# Minibinder edits against molybdopterin converting factor

The site on molybdopterin converting factor poses a problem of mixed chemistry. Its strands and loops present leucine, isoleucine and phenylalanine side chains alongside backbone groups, hydroxyls and a few charges. A binder has to cover the greasy parts without stripping polar groups of water and leaving them unpaired.

Target sequence: MPCILVRYFAAAAEAAGCEEEHVEATSLGEAKDALLSAHPALEPVIVKGTFLVDGIASRDPARPISAQIDVLPPFSGG

Starting binder sequence: NRLIYRIEKNYLEMEYAGNKITVTLKGNKIIYTIIKSDLAKNEEAREIIDTMIFILEEVGGSDKLTEKDAKAILEVLKLLVKRLEEVLQ

Predicted starting complex, target first:
């Protein structure tokens, strides 16, 4: 199972309790499930936030992950 | 077309295939301009530029960013420009 880097930004890092960690996942959907299981407080971020998969914004749960995801919370003003 | 960009501590600009983005970090504020074009032929390059625009439009005008958040957003955008350079080589 590949181990990927997860980086959290702003309110996402606050909700996760860390700024980065490593997680076993092969797709965005798997990663979201793993992050929610490990950090229930991330639910609003997982539902409404922005995910970058290897630097590309994606909402597709089937999107494969090569190296990392970046988790941005929903920002006000947008 | 070629990618032209400049990266500084609190500033980023890039131009590629009619797309131009400038970003200035000023304390907790992100000040930016966007000129968008659909002329880029490379699909991955288009996706990276679209990601940058999406991020900027999500944070645009926000008074609720901390200075740490604004710095982190600028660092993500700088990494995206470097990835764009890699994709176009």
């Amino acid at each position: 199972m590949p181990c990927i880097l997860v980086r959290y930004f702003a309110a996402a890092a606050e909700a996760a309790g860390c700024e980065e960690e490593h997680v076993e996942a092969t797709s965005l959907g798997e990663a979201k499930d793993a992050l929610l299981s490990a950090h229930p407080a991330l639910e609003p971020v997982i539902v409404k936030g922005t995910f970058l998969v290897d630097g590309i914004a994606s909402r597709d749960p089937a999107r494969p992950i090569s190296a990392q995801i970046d988790v941005l919370p929903p920002f006000s003003g947008g | 077309n070629r990618l032209i960009y400049r990266i500084e501590k609190n500033y980023l600009e890039m131009e590629y295939a009619g797309n131009k983005i400038t970003v200035t970090l000023k304390g907790n504020k992100i000040i930016y301009t966007i000129i968008k074009s659909d002329l880029a032929k490379n699909e991955e390059a288009r996706e990276i530029i679209d990601t940058m625009i999406f991020i900027l439009e999500e944070v645009g005008g926000s008074d609720k960013l901390t200075e740490k958040d604004a710095k982190a957003i600028l660092e993500v955008l700088k990494l995206l420009v470097k990835r764009l350079e890699e994709v176009l080589q």

The 89-residue binder meets the site mainly through two helices. In each round a script edits the parent, meaning the best design so far. All structures and outcomes here are computed predictions, and none has been tested by experiment.

## Round 1: phenylalanine 54 to histidine, lysine 64 to threonine

Binder Phe54, in the first helix, rests on target Thr50, while Lys64, in a loop, has no steady partner. Predicted affinity after the two edits stands about level with that of the parent, which is retained. His54 only grazes target Thr50 and Thr64 makes no lasting contact, suggesting that the phenyl ring's packing contributes little.

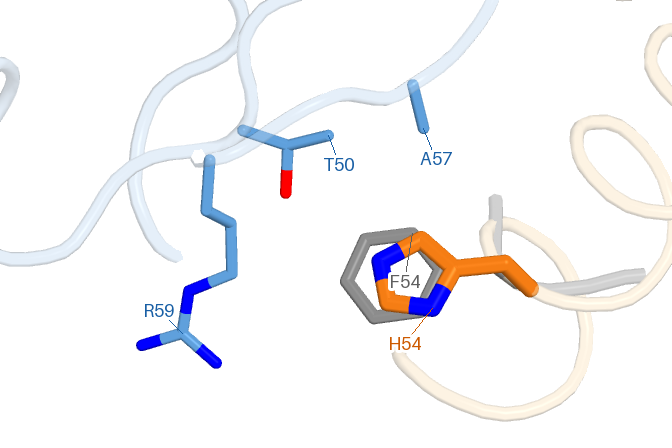
Phenylalanine 54 to histidine, with the old side chain in gray, the new one in orange, and target Thr50, Ala57 and Arg59 in blue. Only one of the repeated predictions is pictured each time, with dashes for its possible hydrogen bonds; the discussion ignores those that don't recur across predictions.

## Round 2: glutamate 47 to tryptophan

Glu47, in the binder's first helix, lies against target Ile56. Computed affinity turns out lower, and the edit is dropped. The variant has no reliable pose, so its contacts cannot explain the loss, though the indole may be too bulky here.

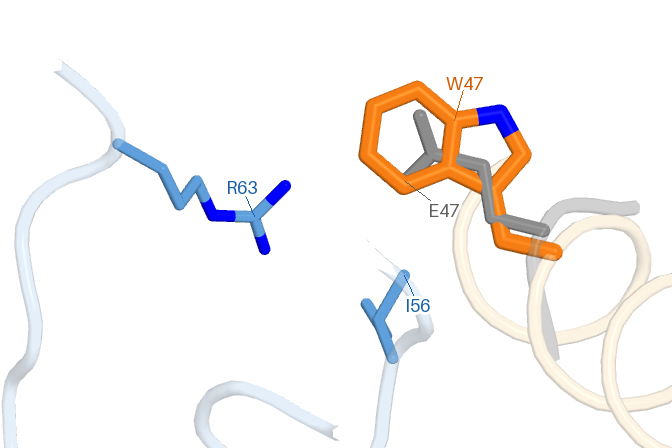
Glutamate 47 to tryptophan, beside target Ile56 and Arg63.

## Round 3: threonine 51 to lysine

Binder Thr51, in the first helix, touches target Leu52 and Ala57 and hydrogen bonds to the Ala57 backbone. For the lysine variant, predicted affinity falls steeply, so threonine stays. Lys51 cannot be placed with confidence. A long, charged chain is probably a poor substitute for a short one offering both a methyl for packing and a hydroxyl for bonding.

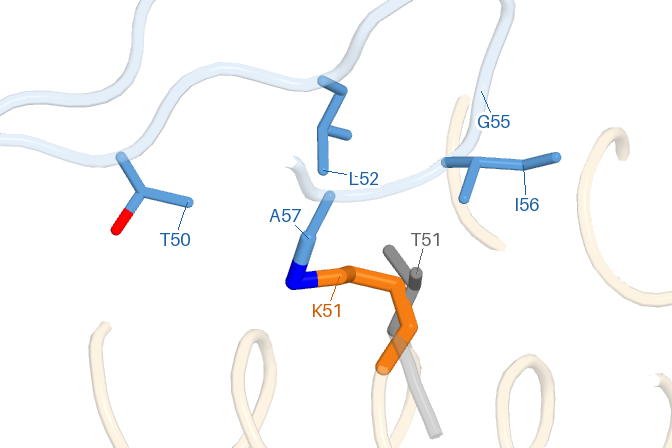
Threonine 51 to lysine, among target Thr50, Leu52, Gly55, Ile56 and Ala57.

## Round 4: aspartate 69 to glutamate

Asp69, in the binder's second helix, sits against target Ala10. The edit greatly strengthens modelled binding, and this variant becomes the parent. Glu69 lies against target Phe75 and Ser76 and hydrogen bonds to both the backbone and the side chain of Ser76. Along the same helix, binder Val76, Leu79 and Leu80 gain contacts with target Leu72, Phe9 and Leu52, respectively. The extra methylene apparently lets the carboxylate reach the target loop, which may seat the whole helix better.

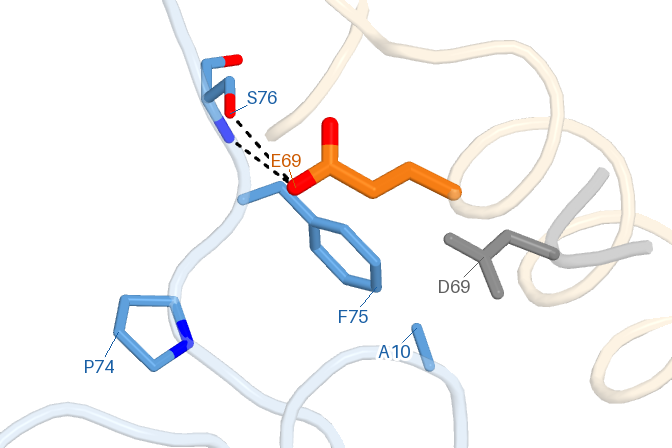
Aspartate 69 to glutamate, with target Ala10, Pro74, Phe75 and Ser76.

## Round 5: isoleucine 55 to phenylalanine

Binder Ile55, in the first helix, meets the target's strand residues Leu52 and Leu72. The expectation is that phenylalanine weakens binding considerably, and it is not kept. Phe55 touches both leucines and also target Thr50, but binder Thr51 loses target Leu52, binder Lys68 loses target Ala10, and Glu69 loses its bond to the target's Ser76 side chain. The larger ring may wedge the surfaces apart.

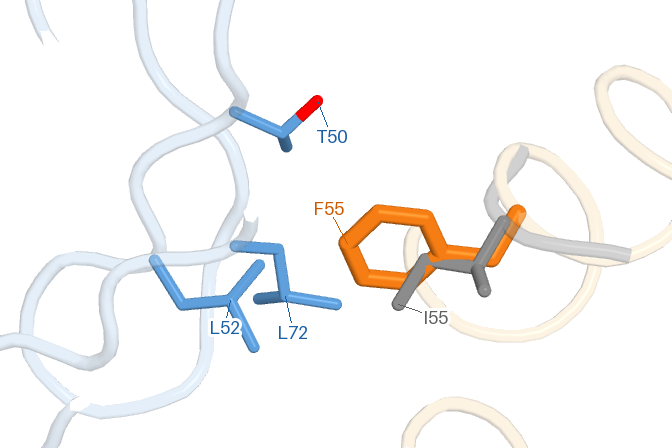
Isoleucine 55 to phenylalanine, facing target Thr50, Leu52 and Leu72.

## Round 6: glutamate 69 to arginine

Binder Glu69 contacts target Phe75 and hydrogen bonds to target Ser76. Predicted affinity with arginine stands far below that of the parent, so glutamate remains. No trustworthy pose emerges. Arginine is longer, positive and a hydrogen bond donor, so it presumably cannot take over the carboxylate's role as an acceptor.

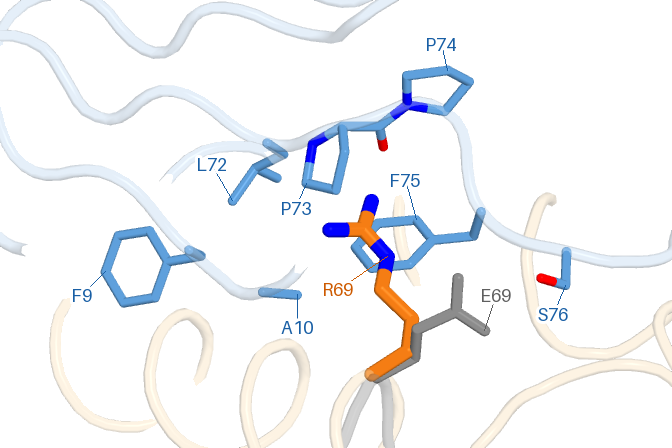
Glutamate 69 to arginine, laid onto the parent's pose near target Phe9, Ala10, Phe75 and Ser76.

## Round 7: phenylalanine 54 to arginine

In the current parent, binder Phe54 leans on target Ala57. Computed affinity turns out much lower, and the edit is discarded. The pose is too uncertain to read contacts from. Since histidine is tolerated here, the likelier trouble is arginine's length or full positive charge, perhaps because target Arg59 is nearby.

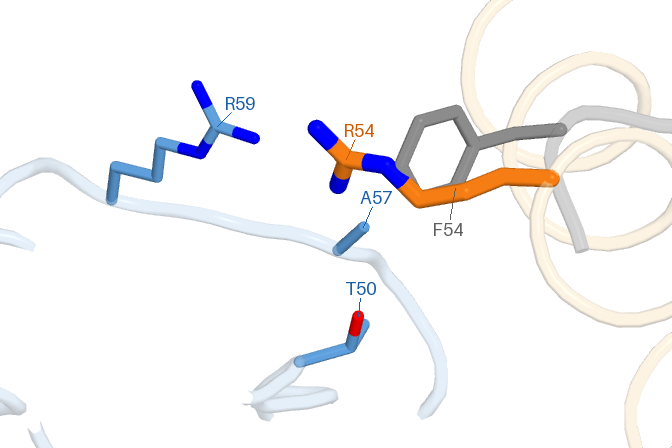
Phenylalanine 54 to arginine, with target Thr50, Ala57 and Arg59.

## Round 8: arginine 6 to lysine

Arg6, in the binder's first strand, has no lasting contact with the target. For this variant, predicted affinity stays about level, and the parent is unchanged. Lys6 also finds no partner, as fits a swap that preserves charge away from the interface.

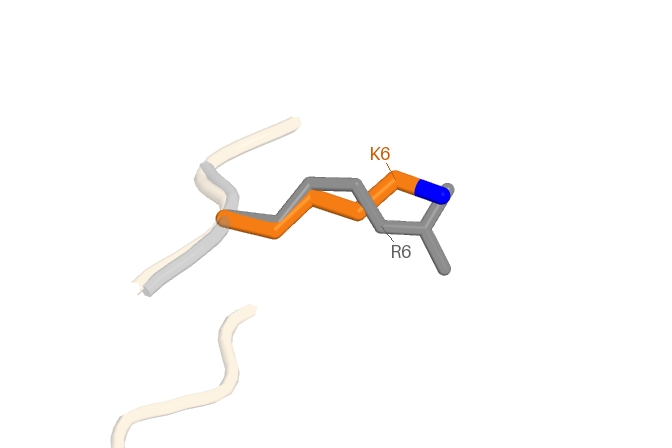
Arginine 6 to lysine, with no target residue close enough to draw.

## Round 9: lysine 9 to glutamate, isoleucine 35 to lysine

Neither binder Lys9, in a loop, nor Ile35, in the fourth strand, steadily touches the target. Together the edits sharply weaken modelled binding and are dropped. The new residues also stay clear of the target, yet binder Thr51 loses target Leu52 and Glu69 loses its bonds to target Ser76. A charge at position 35 might disturb the fold supporting the helices, but neither edit is tested alone.

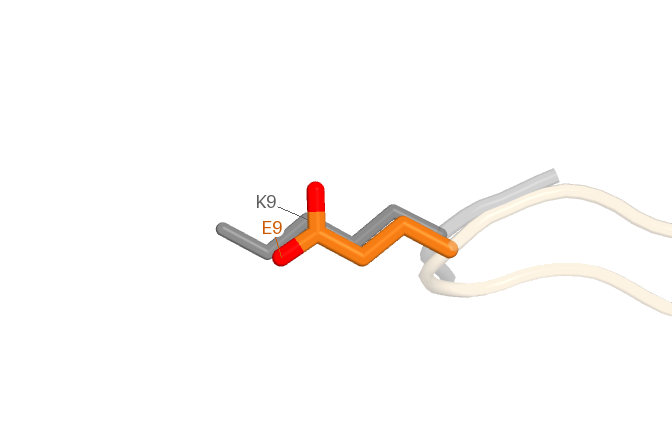
Lysine 9 to glutamate, with no target residue within drawing range.

## Round 10: valine 59 to tyrosine

Val59, in the binder's first helix, touches target Phe75. The expectation is that tyrosine leaves binding essentially unchanged, so valine stays. Tyr59 keeps that contact and adds a hydrogen bond to target Thr50. The bond may simply repay the cost of taking the hydroxyls out of water.

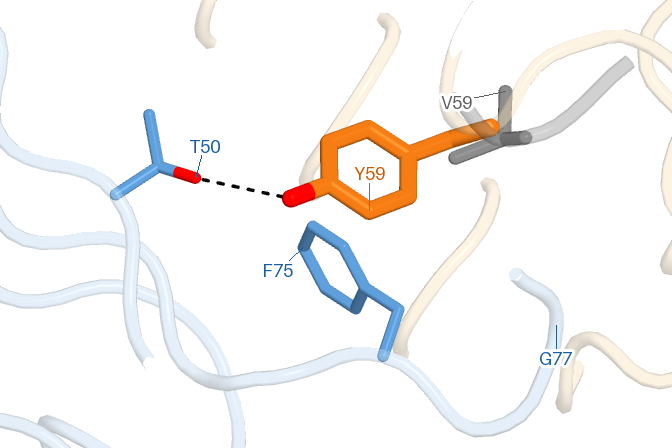
Valine 59 to tyrosine, near target Thr50, Phe75 and Gly77.

## Round 11: valine 76 to methionine

Binder Val76, in the second helix, nestles against target Phe9 and Leu72. Predicted affinity after the edit stands far below the parent's, and valine is retained. The variant has no dependable pose. Methionine is also nonpolar, so the likely problem is its extra length in a snug space.

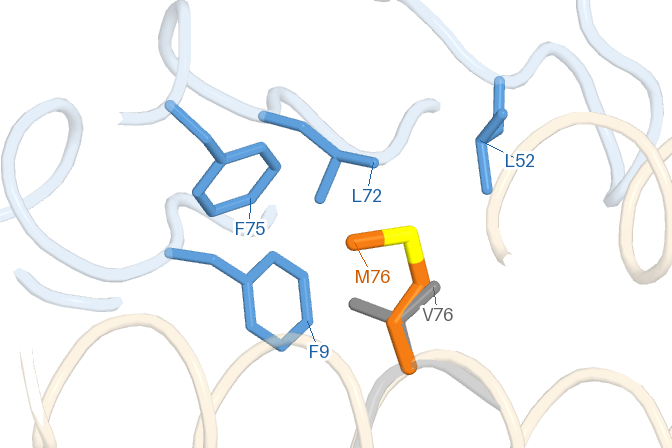
Valine 76 to methionine, laid onto the parent's pose among target Phe9, Leu52, Leu72 and Phe75.

## Round 12: glutamate 47 to arginine

Binder Glu47 still rests on target Ile56. Computed affinity following this charge reversal turns out much lower, and the parent stands. Arg47 keeps the contact but comes close to target Arg63, and binder Glu69 loses its bonds to target Ser76. Repulsion between the arginines plausibly shifts the binder.

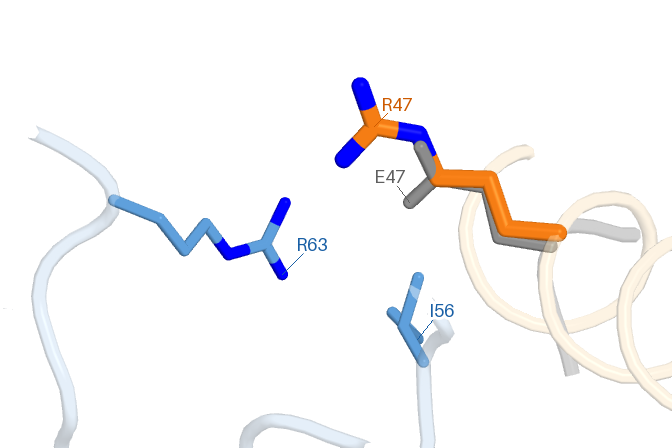
Glutamate 47 to arginine, beside target Ile56 and Arg63.

## Round 13: isoleucine 48 to serine, valine 76 to isoleucine

Binder Ile48, in the first helix, brushes target Gly55 and Ile56, while binder Val76 meets target Phe9 and Leu72. For the double variant, predicted affinity falls a long way, and neither edit is kept. Ser48 grazes target Ile56 and Ile76 keeps valine's partners, but binder Thr51 loses target Leu52 and Glu69 no longer bonds to target Ser76. Added bulk at 76, lost hydrophobic support at 48, or both could be responsible.

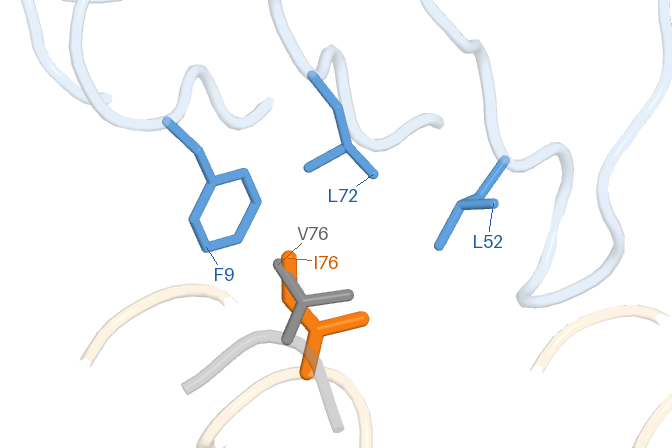
Valine 76 to isoleucine, with target Phe9, Leu52 and Leu72.

## Round 14: glutamate 47 to glutamine

This edit replaces the carboxylate of binder Glu47, which lies on target Ile56, with an amide. It strengthens modelled binding, and the variant becomes the parent. Gln47 touches the same residue, so the contacts do not explain the gain. A neutral group may be cheaper to hold against a hydrophobic side chain, and glutamine avoids both tryptophan's bulk and arginine's charge.

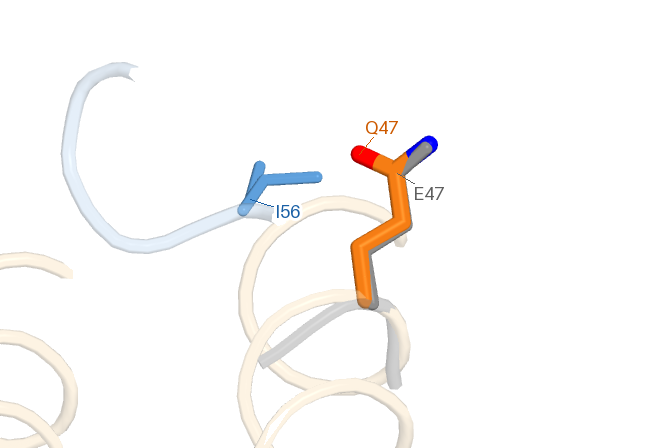
Glutamate 47 to glutamine, next to target Ile56.

## Round 15: lysine 68 to glutamate, arginine 83 to isoleucine

In the binder's second helix, Lys68 touches target Ala10 and forms a salt bridge with target Glu14, while Arg83 just reaches target Asp54. The pair of edits is expected to strengthen binding, and both pass into the new parent.

Glu68 gives up the salt bridge and only skims target Ala10, whereas Ile83 settles against target Asp54 and Gly55. Binder Ile48 now rests on target Ile56, although binder Leu65 and Leu79 lose target Phe75 and Phe9, respectively. Closer packing on the target's Asp54 to Ile56 loop may outweigh the losses, but the credit cannot be divided between the edits.

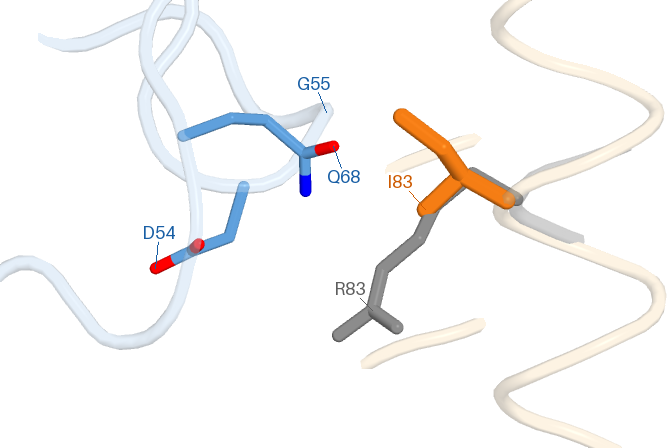
Arginine 83 to isoleucine, with target Asp54, Gly55 and Gln68.

## Round 16: isoleucine 73 to valine, isoleucine 83 to serine

Binder Ile73, in the second helix, contacts target Phe75, and binder Ile83 covers target Asp54 and Gly55. Predicted affinity after both edits stands far below that of the parent, which is retained. Val73 still reaches target Phe75, and binder Leu65 regains it, but Ser83 has no steady partner. Binder Ile48 loses target Ile56, and Glu69 loses its packing and side-chain bond with target Ser76. Lost packing at 83 is a plausible cause, though this round alone cannot separate the edits.

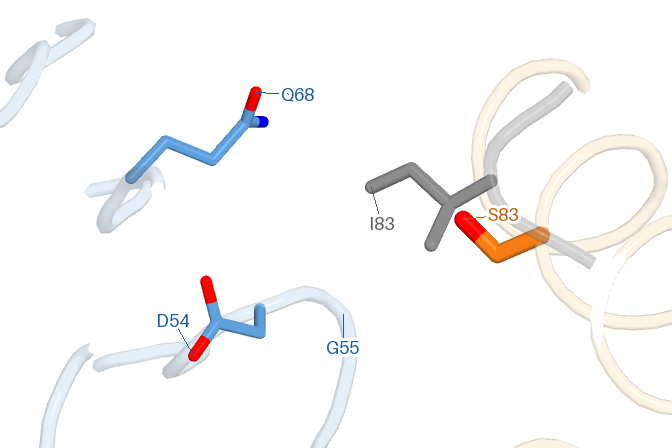
Isoleucine 83 to serine, with target Asp54, Gly55 and Gln68.

## Round 17: leucine 39 to glycine

Leu39 sits in a binder loop without steady target contact. Computed affinity turns out about the same, and leucine stays. Gly39 is likewise out of contact, and the loop seems to tolerate the added flexibility.

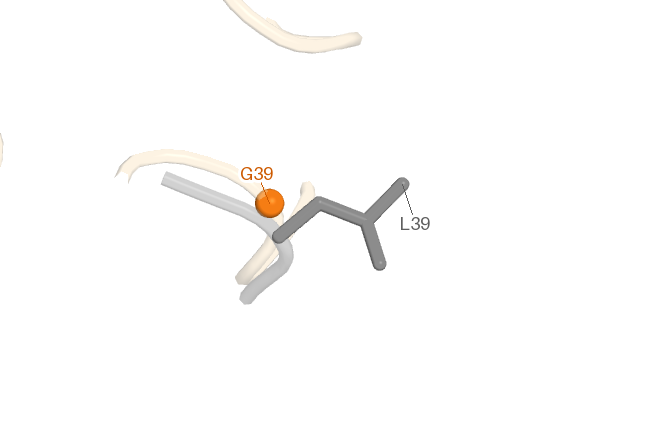
Leucine 39 to glycine, with no target residue near enough to show.

## Round 18: leucine 79 to lysine

Binder Leu79, in the second helix, lies against target Arg7. For the lysine variant, predicted affinity falls sharply, and the edit is rejected. With no reliable pose the cause is uncertain, but trading a nonpolar contact for a positive charge beside an arginine is probably costly.

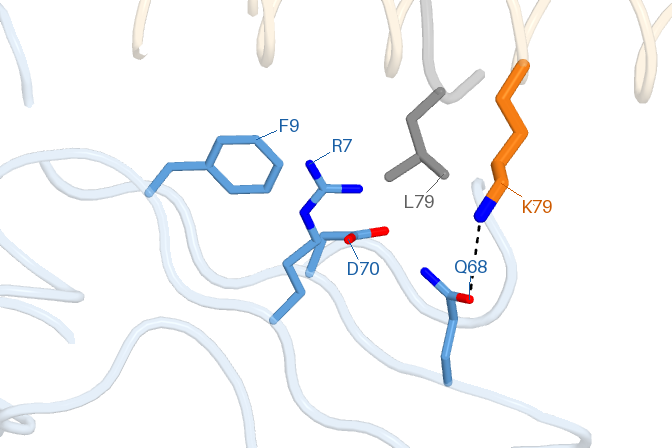
Leucine 79 to lysine, near target Arg7, Phe9, Gln68 and Asp70.

## Round 19: isoleucine 73 to valine

Binder Ile73, which touches target Phe75, is now shortened on its own. The edit leaves modelled binding about as it is, and the parent stays. Val73 keeps the contact, and binder Leu65 again meets target Phe75. The large loss in round 16 therefore probably comes from serine at 83, alone or in combination with the valine.

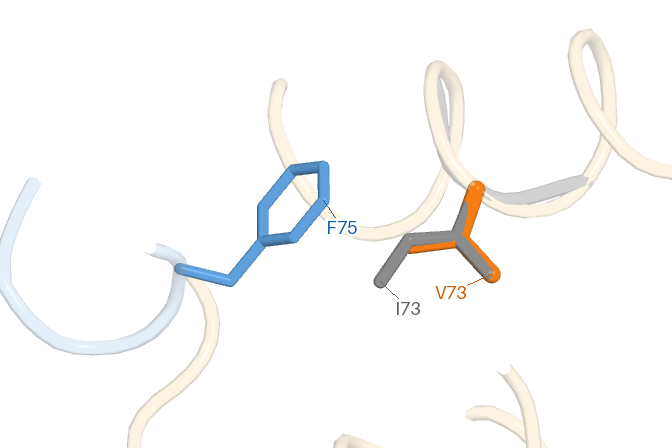
Isoleucine 73 to valine, beside target Phe75.

## Aspartate 69 to glutamate, glutamate 47 to glutamine, lysine 68 to glutamate and arginine 83 to isoleucine

The best design overall is the parent from round 15, which carries these four edits. It is predicted to bind far better than the starting design, and its interface is modelled with confidence.

Final binder sequence: NRLIYRIEKNYLEMEYAGNKITVTLKGNKIIYTIIKSDLAKNEEARQIIDTMIFILEEVGGSDKLTEEEAKAILEVLKLLVKILEEVLQ

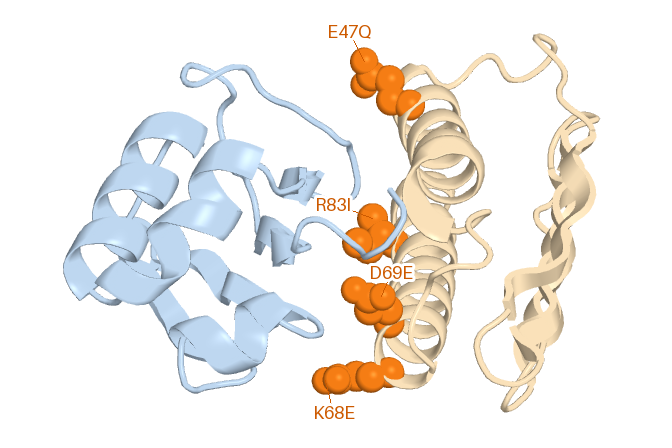
The whole final complex, with the target in pale blue, the binder in pale orange, and side chains that differ from the start as orange spheres.

## What this target wants from a binder

The predictions favor glutamate at binder position 69, long enough to hydrogen bond with target Ser76, and threonine at 51, bonded to the backbone of target Ala57. Several unfavorable variants lose bonds to Ser76 through edits made elsewhere, so this contact is worth checking after any change.

Around these polar anchors, they favor closely fitted aliphatic side chains: Ile55 facing the target's strand leucines, Val76 on target Phe9 and Leu72, Leu79 against target Arg7, and Ile83 over target Asp54 and Gly55. Binder Ile48 and Leu80 extend this packing, and neutral glutamine is the best residue tried at 47, on target Ile56. Near target Phe75 there is more latitude, with valine or tyrosine serving at binder position 59 and isoleucine or valine at 73.

The predictions disfavor positive charge at binder positions 47, 51, 54, 69 and 79, on a site bordered by target arginines. They also disfavor the bulk of tryptophan at 47, phenylalanine at 55 and methionine at 76, and probably a small polar residue at 83. Edits away from the interface need care too, since they can cost predicted affinity without touching the target.